# Minibinder variants against a Marchantiales DM2 domain-containing protein

Target, a DM2 domain-containing protein from Marchantiales: MVLPAVKAAAAAAAKAAKKAAPKVPKAPGAVGSHGLTKAFTVSPALKKFVGTAEISRTETMKKLWAYIKDKNLQDPMAKREIVCDETLKQLFPEKERINFLEIPRLLSAHFPKKGQS

Starting minibinder: SEEEEDERLLRRVRRLARIIRNLLRNGTATKETVRALLEEMADAAAEMKSAKYAASGDIIIWDVQDAVEEAEEAQQ

Backbone model:
Amino acid sequence: MVLPAVKAAAAAAAKAAKKAAPKVPKAPGAVGSHGLTKAFTVSPALKKFVGTAEISRTETMKKLWAYIKDKNLQDPMAKREIVCDETLKQLFPEKERINFLEIPRLLSAHFPKKGQS
Amino acid sequence: SEEEEDERLLRRVRRLARIIRNLLRNGTATKETVRALLEEMADAAAEMKSAKYAASGDIIIWDVQDAVEEAEEAQQ
Repeated sequence: MVLPAVKAAAAAAAKAAKKAAPKVPKAPGAVGSHGLTKAFTVSPALKKFVGTAEISRTETMKKLWAYIKDKNLQDPMAKREIVCDETLKQLFPEKERINFLEIPRLLSAHFPKKGQS
Repeated sequence: SEEEEDERLLRRVRRLARIIRNLLRNGTATKETVRALLEEMADAAAEMKSAKYAASGDIIIWDVQDAVEEAEEAQQ
């Protein structure tokens, strides 16, 4: 399920459309691509960071936050800010600091564009 | 405990996410309101102590940001 709890919004309703109840025969695999839990082939930089060529957005976020907390990279004076070490700079080029709300956008650059498998 | 506090923070992130999704569904979302709610979500998630909870909060933020982007595209 694409982002199960979150697809109640009007746009999400279109994506999770139970209204597709009209049967479209023979579309195997077309249904399983629902956002953050599906694994994709990722960029070389992300592959180096997570250790595998295919990974979902949710698993990537888990590994990223495990790294950030293990290395204590959050700025204690501005907790929405992460101070990039050398490893994160390879993942996020030219970024000395990243903001909490930027992380999804920055990670998305390492995945196929929305709507691709 | 830290886990209890993290769980309270995650419940707040989830509640804020539901508010945004309702605004989008009802057609009453504004960029200003959504931005303010996303910043509140980020503040709550940033206070989480464990990586598990921080990741969970940021995943919810990611999903909400996607929903906002899709709603904006549908209005063009």

All structures and outcomes here are computed predictions, and none has been tested experimentally.

## Helices 2 and 3 around target F100 and W65

The predicted affinity of the A46H/I59K variant comes out far behind that of the starting binder, our initial working design. Binder A46, in helix 2, sits against target K79, R80 and F100 and makes a backbone hydrogen bond to target Q74. Binder I59, in helix 3, rests on target T58 and M61. The variant has no reliable pose to inspect. Histidine may crowd the first site, or lysine may put a charge where a hydrophobic group belongs.

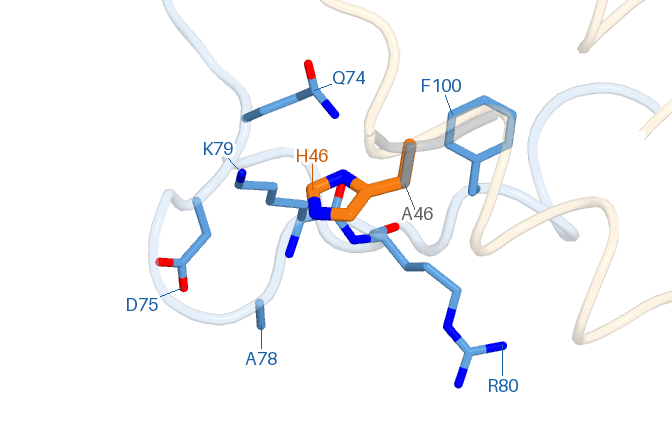
A46H laid onto the earlier pose near target Q74, K79, R80 and F100, with the old side chain gray, the new one orange and target residues blue. Throughout, dashed lines are the polar contacts of just the one model drawn; only those that persist from model to model count as bonds in the text.

Incorporating R21K/A51L is expected to reduce affinity sharply. Position 21, in helix 1, makes no lasting target contact with either side chain. A51, early in helix 3, nestles against target W65, A66 and K69, whereas leucine keeps only target A66. I suspect leucine is too large to sit that close, although R21K is not tested separately.

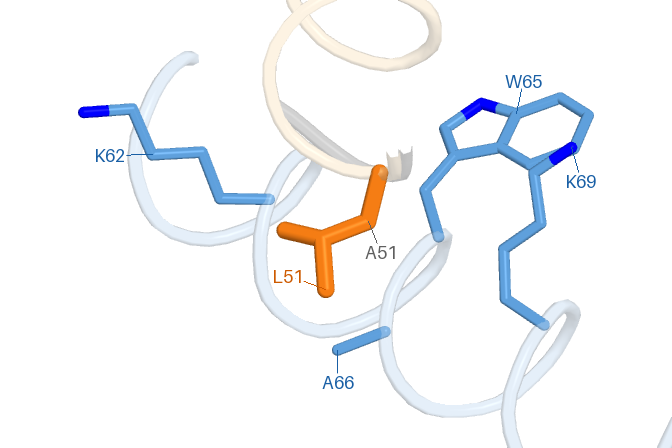
A51L by target K62, W65, A66 and K69, with the old binder laid onto the new pose.

Variant L24V/A54W is predicted to be strongly affinity-lowering. Position 24, in helix 1, has no steady contact before or after. In helix 3, A54 touches target W65, and tryptophan extends to target K69 and Q74 as well. But the binder shifts: its D58 settles against target W65, its A55 leaves target M61, and its I61 leaves target F100 and L101. The large ring seems to gain local contacts at the expense of packing farther along the helix.

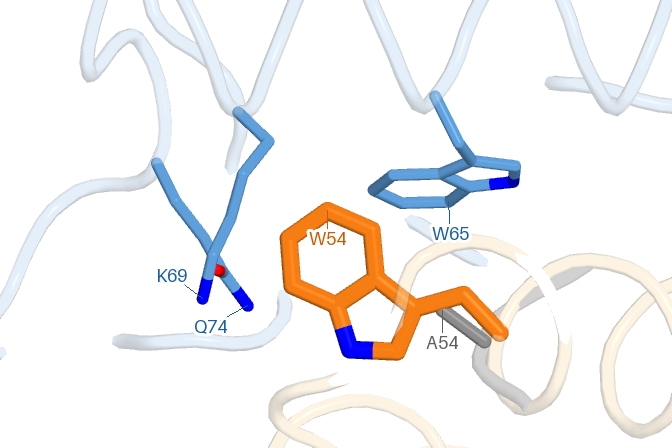
A54W by target W65, K69 and Q74, with the old binder laid onto the new pose.

In the A55E/D58W variant, modelled recognition of the target is much poorer than in the working design. Both positions are in helix 3. A55 lies against target M61, K62 and W65, while D58 touches target M61 and F100 and hydrogen-bonds to target W65. No dependable pose emerges, so the cause is open. Burying a new carboxylate could be costly, and so could forcing in a tryptophan.

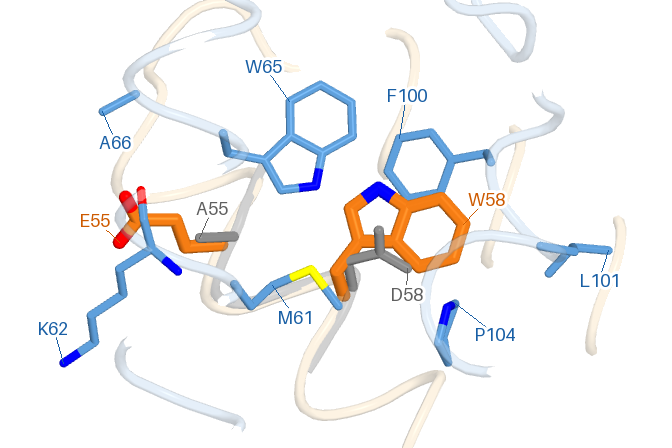
A55E/D58W laid onto the earlier pose, near target M61, K62, W65 and F100.

## The loop and its flanking helices

The computed outcome of K49Y/Q65F is no real change in binding. Binder K49, in the loop between helices 2 and 3, sits near the like-charged target K79. Tyrosine removes that pairing but only grazes target K69. In helix 3, binder Q65 trades a hydrogen bond to the backbone of target L101 for phenylalanine packing on target L101 and P104.

The pose moves, and salt bridges form from binder E39 to target R80 and from binder D66 to target R57. Binder W62 also swaps target L36 for F111. Gains and losses may cancel, and the working design stays as it is.

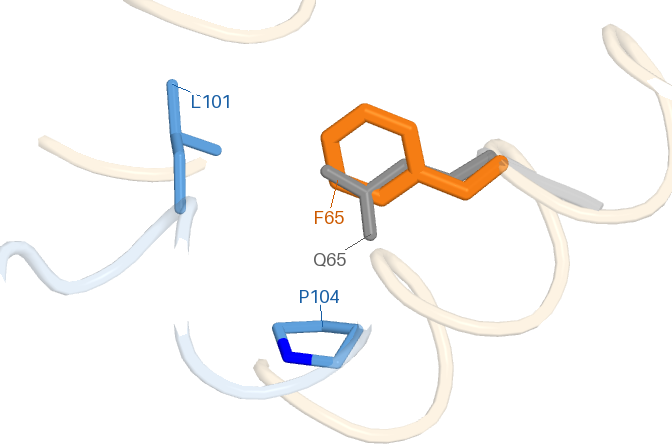
Q65F by target L101 and P104, with the old binder laid onto the new pose.

Against the working design, A55V/V64A is predicted to make a much poorer binder. V55 touches the same target M61, K62 and W65 as alanine, and position 64, also in helix 3, has no steady target contact either way. Binder I61 does lose target L101, but that hardly explains so large a drop. Valine's weaker helix preference or lost internal packing at 64 might contribute.

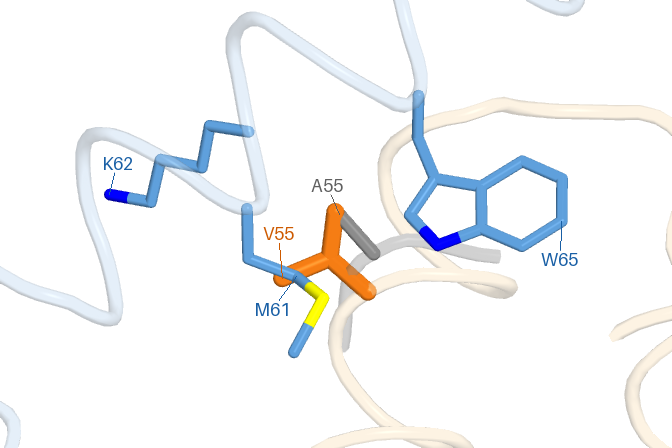
A55V against target M61, K62 and W65.

The modelled affinity of R21V/A45Q comes out behind the working design's. Position 21 still has no stable contact. In helix 2, A45 rests on target F100, and glutamine adds target W65. The binder shifts, bringing its D58 against target W65 while its D58 and I61 both lose target F100. A longer side chain at 45 plausibly keeps helix 3 from sharing that ring.

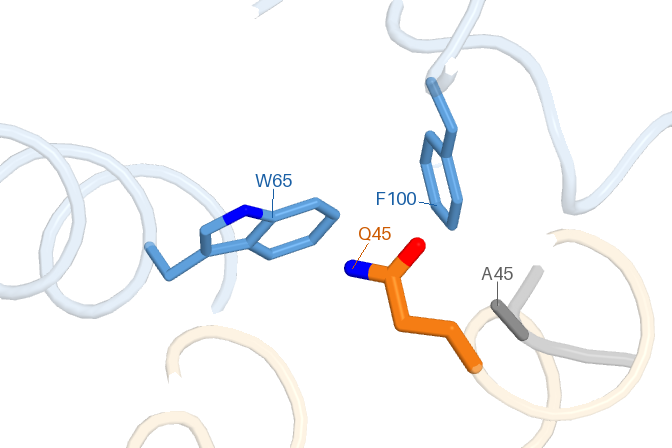
A45Q beside target W65 and F100.

## Helix 3 along the target's aromatic patch

Incorporating A54T is predicted to boost affinity. Alanine touches only target W65, while threonine keeps that contact and reaches target K69 and F100. As the only replacement, it gets the credit. A modest increase in size appears to fill spare room without the displacement seen in the tryptophan variant. A54T is carried forward in the working design.

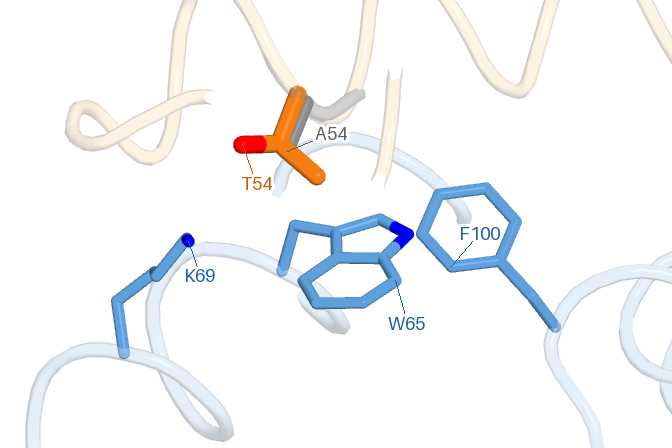
A54T among target W65, K69 and F100.

Variant T54M/D63V is computed to be strongly affinity-lowering. M54 touches target W65, K69 and F100, just as threonine does, and position 63, farther along helix 3, touches target L36 with either side chain. The contacts therefore do not explain the loss. Methionine may be too long for the site, but valine at 63 could also be responsible.

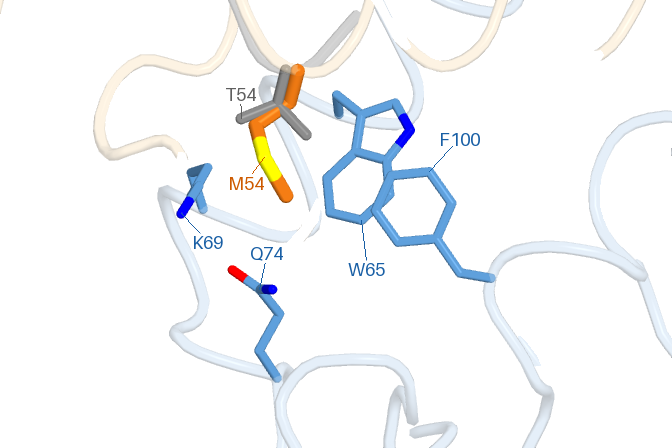
T54M near target W65, K69, Q74 and F100.

With I61F, predicted recognition of the target is poorer than in the working design. Binder I61, in helix 3, leans on target F100. Phenylalanine meets target L101 and P104 instead, and the pose shifts. Both side chains are hydrophobic, so shape is the likely issue: the flat ring seems unable to take isoleucine's place against target F100.

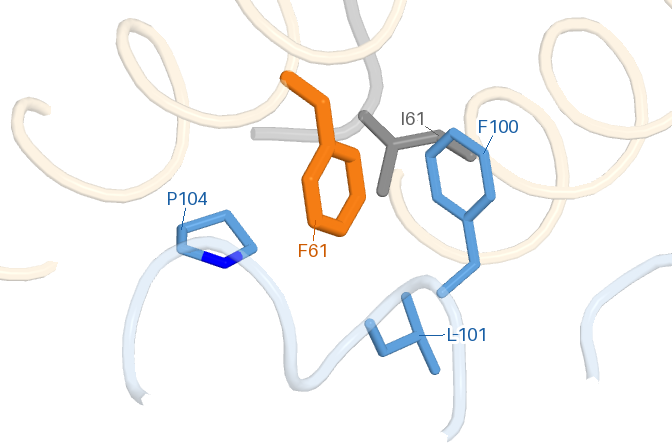
I61F near target F100, L101 and P104.

## The helix 1 and helix 2 side of the interface

The predicted outcome of E39D is essentially unchanged binding. Binder E39, in helix 2, only brushes target R80 and L101, while the shorter aspartate forms a salt bridge with target R80. An exposed ion pair competes with water and often adds little, which may be the case here. The replacement is not kept.

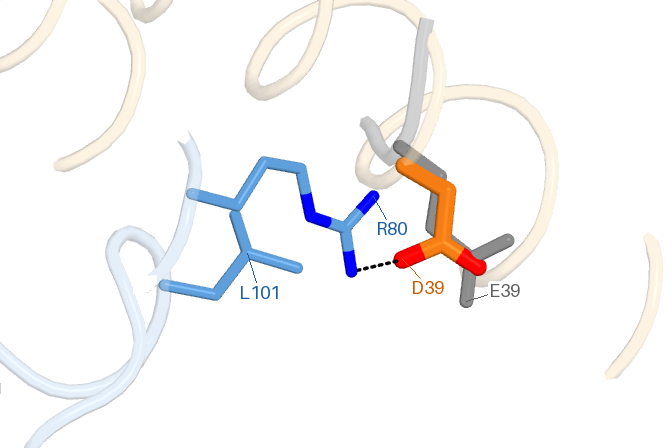
E39D near target R80 and L101.

Against the working design, E39D/A42Q is expected to give a poorer binder. D39 again pairs with target R80. Q42, also in helix 2, touches the same target R80, F100 and L101 as alanine. Since E39D alone is neutral, A42Q is the likely cause. Its contact partners do not show why, but a larger polar group may fit this partly hydrophobic site badly.

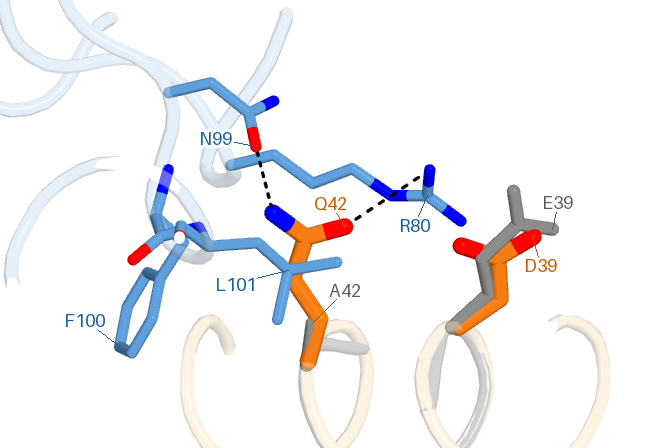
E39D/A42Q near target R80, N99, F100 and L101, with the old binder laid onto the new pose.

The computed affinity of L9R/K31R comes out about even with the working design's. Neither position 9 in helix 1 nor position 31 in helix 2 holds a target contact, before or after. Binder A42 loses its contact with target R80 at no evident cost. These sites appear to tolerate arginine, but neither replacement is adopted.

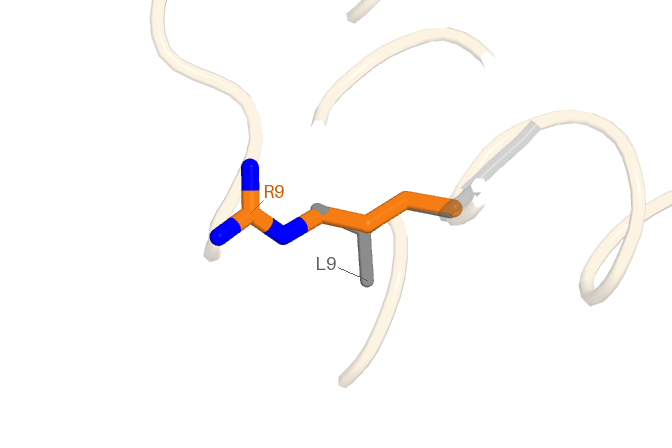
L9R, with the old binder laid onto the new pose and no target residue near enough to draw.

Incorporating A45I is predicted to reduce affinity. Isoleucine still touches target F100, but binder T54, D58 and I61 all lose that ring. This echoes the A45Q variant, now with a single replacement. Since polar and hydrophobic replacements both accompany a loss of helix 3 contacts, size is the likeliest problem at 45.

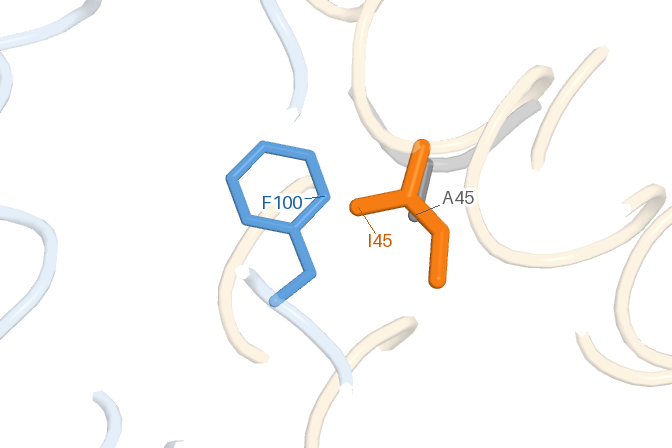
A45I against target F100, with the old binder laid onto the new pose.

Variant A46L/A55M is modelled as strongly affinity-lowering. L46 keeps target R80 and F100 but loses target K79 and the backbone hydrogen bond to target Q74. M55 retains alanine's partners, target M61, K62 and W65.

The pose shifts, and binder E39 gains packing and a salt bridge with target R80. Meanwhile, binder A42 leaves target R80, binder T54 leaves target F100, and binder E47 loses its salt bridge to target K79. Leucine may be prying the end of helix 2 away, though methionine could share the blame.

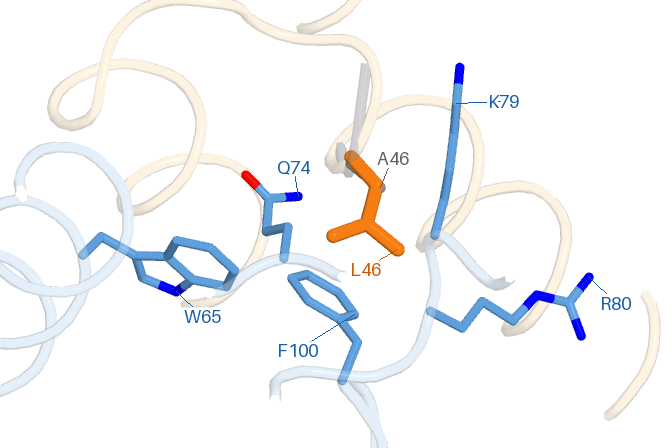
A46L near target Q74, K79, R80 and F100, with the old binder laid onto the new pose.

In the E47Q variant, predicted recognition is about equal to the working design's. E47, at the end of helix 2, lies against target K79 and forms a salt bridge with it. Neutral glutamine makes only glancing contact, and binder A42 slips off target R80. This ion pair looks dispensable, but with nothing gained the working design keeps E47.

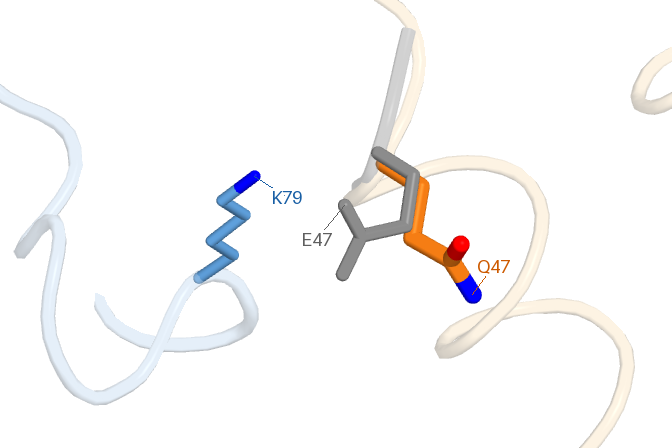
E47Q beside target K79.

## The face toward target M61 and W65

The predicted outcome of R15L/D58A is a gain in binding. Position 15, in helix 1, has no steady target contact with either residue. A58 keeps target M61 and F100 but gives up aspartate's hydrogen bond to target W65. The pose adjusts: binder D43 gains packing on target R80 and binder I59 on target K62, while binder A55 loses target M61 and binder W62 loses target S108.

Removing a carboxylate from hydrophobic surroundings may be worth more than the hydrogen bond, and alanine favors a helix. Neither replacement is tested alone, so that remains an inference. Both join A54T in the working design.

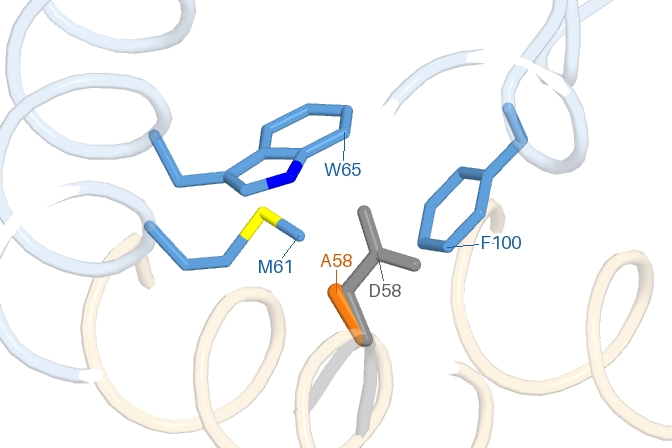
D58A near target M61, W65 and F100, with the old binder laid onto the new pose.

Against this working design, L16F/A55T is predicted to leave binding much the same. In helix 1, L16 skims target A10, and phenylalanine has no lasting contact. T55 keeps target K62 and exchanges target W65 for M61. Binder L38 gains target L101, while binder A51 loses target A66 and binder I59 loses target K62.

Threonine is about the size of valine, so bulk alone cannot explain the earlier A55V result. Polarity, the accompanying replacements or the changed working design may matter. This pair is not kept.

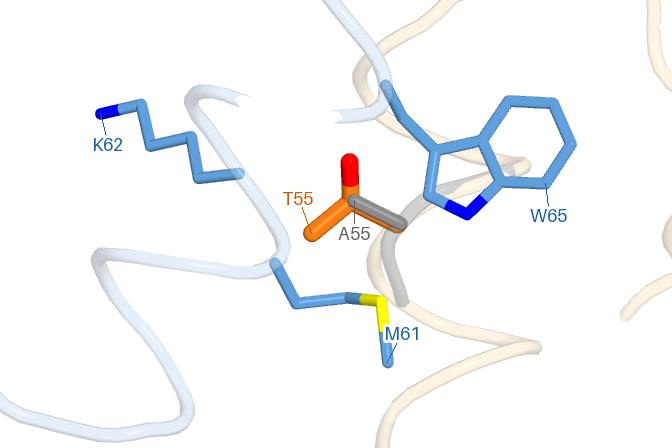
A55T near target M61, K62 and W65.

The predicted affinity of D43E/A58S comes out level with the working design's. In helix 2, E43 preserves the salt bridge to target R80 but loses aspartate's packing there. S58 keeps target M61 and F100 and restores the hydrogen bond to target W65. Binder L38 and I61 gain target L101 and binder A55 regains target M61, while binder E47 stops packing against target K79 and binder I59 against target K62. A small, uncharged residue seems sufficient at 58, with or without the hydrogen bond. Neither replacement is carried forward.

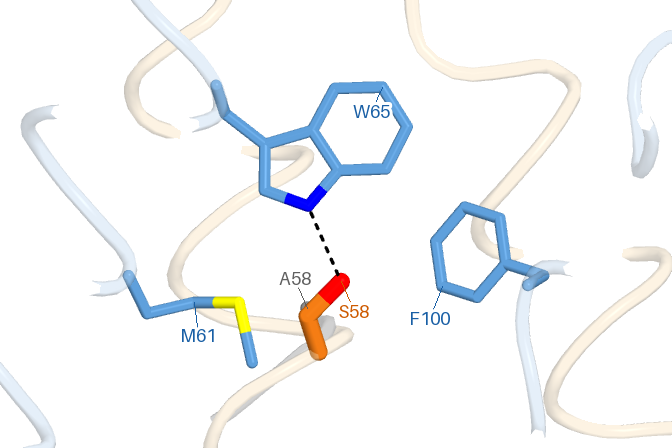
A58S near target M61, W65 and F100.

## What the predictions favor against this target

The best design overall is R15L/A54T/D58A, with a confidently modelled interface and predicted binding far better than at the start.

Its sequence: SEEEEDERLLRRVRLLARIIRNLLRNGTATKETVRALLEEMADAAAEMKSAKYTASGAIIIWDVQDAVEEAEEAQQ

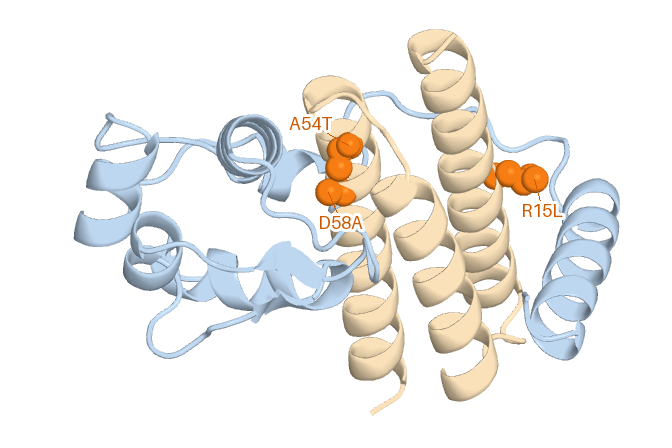
The whole final complex, with the target pale blue, the binder pale orange and side chains that differ from the start as orange spheres.

The predictions favor helices 2 and 3 lying close against target M61, W65 and F100. Keep alanine at binder positions 42, 45, 46 and 51. The evidence is cleanest at 45, good at 42, and rests on paired replacements at 46 and 51. Threonine suits 54, alanine or serine suits 58, and alanine or threonine suits 55.

Larger hydrophobic side chains belong farther along helix 3. Binder I59 meets target T58, M61 and K62, and binder I61 is favored over phenylalanine against target F100. Binder W62 spans target L36, R57, M61, P104 and L107, although it is never varied. Around the edge, binder D43 pairs with target R80, and the binder backbone at 46 and 48 hydrogen-bonds to target Q74 and K69. Adding a salt bridge at 39 or removing one at 47 makes little predicted difference.

Avoid bulky residues at the close-packed positions, and be wary of charge at 55, 58 and 59. Above all, the models disfavor a new local contact that pulls the neighboring binder residues off target F100.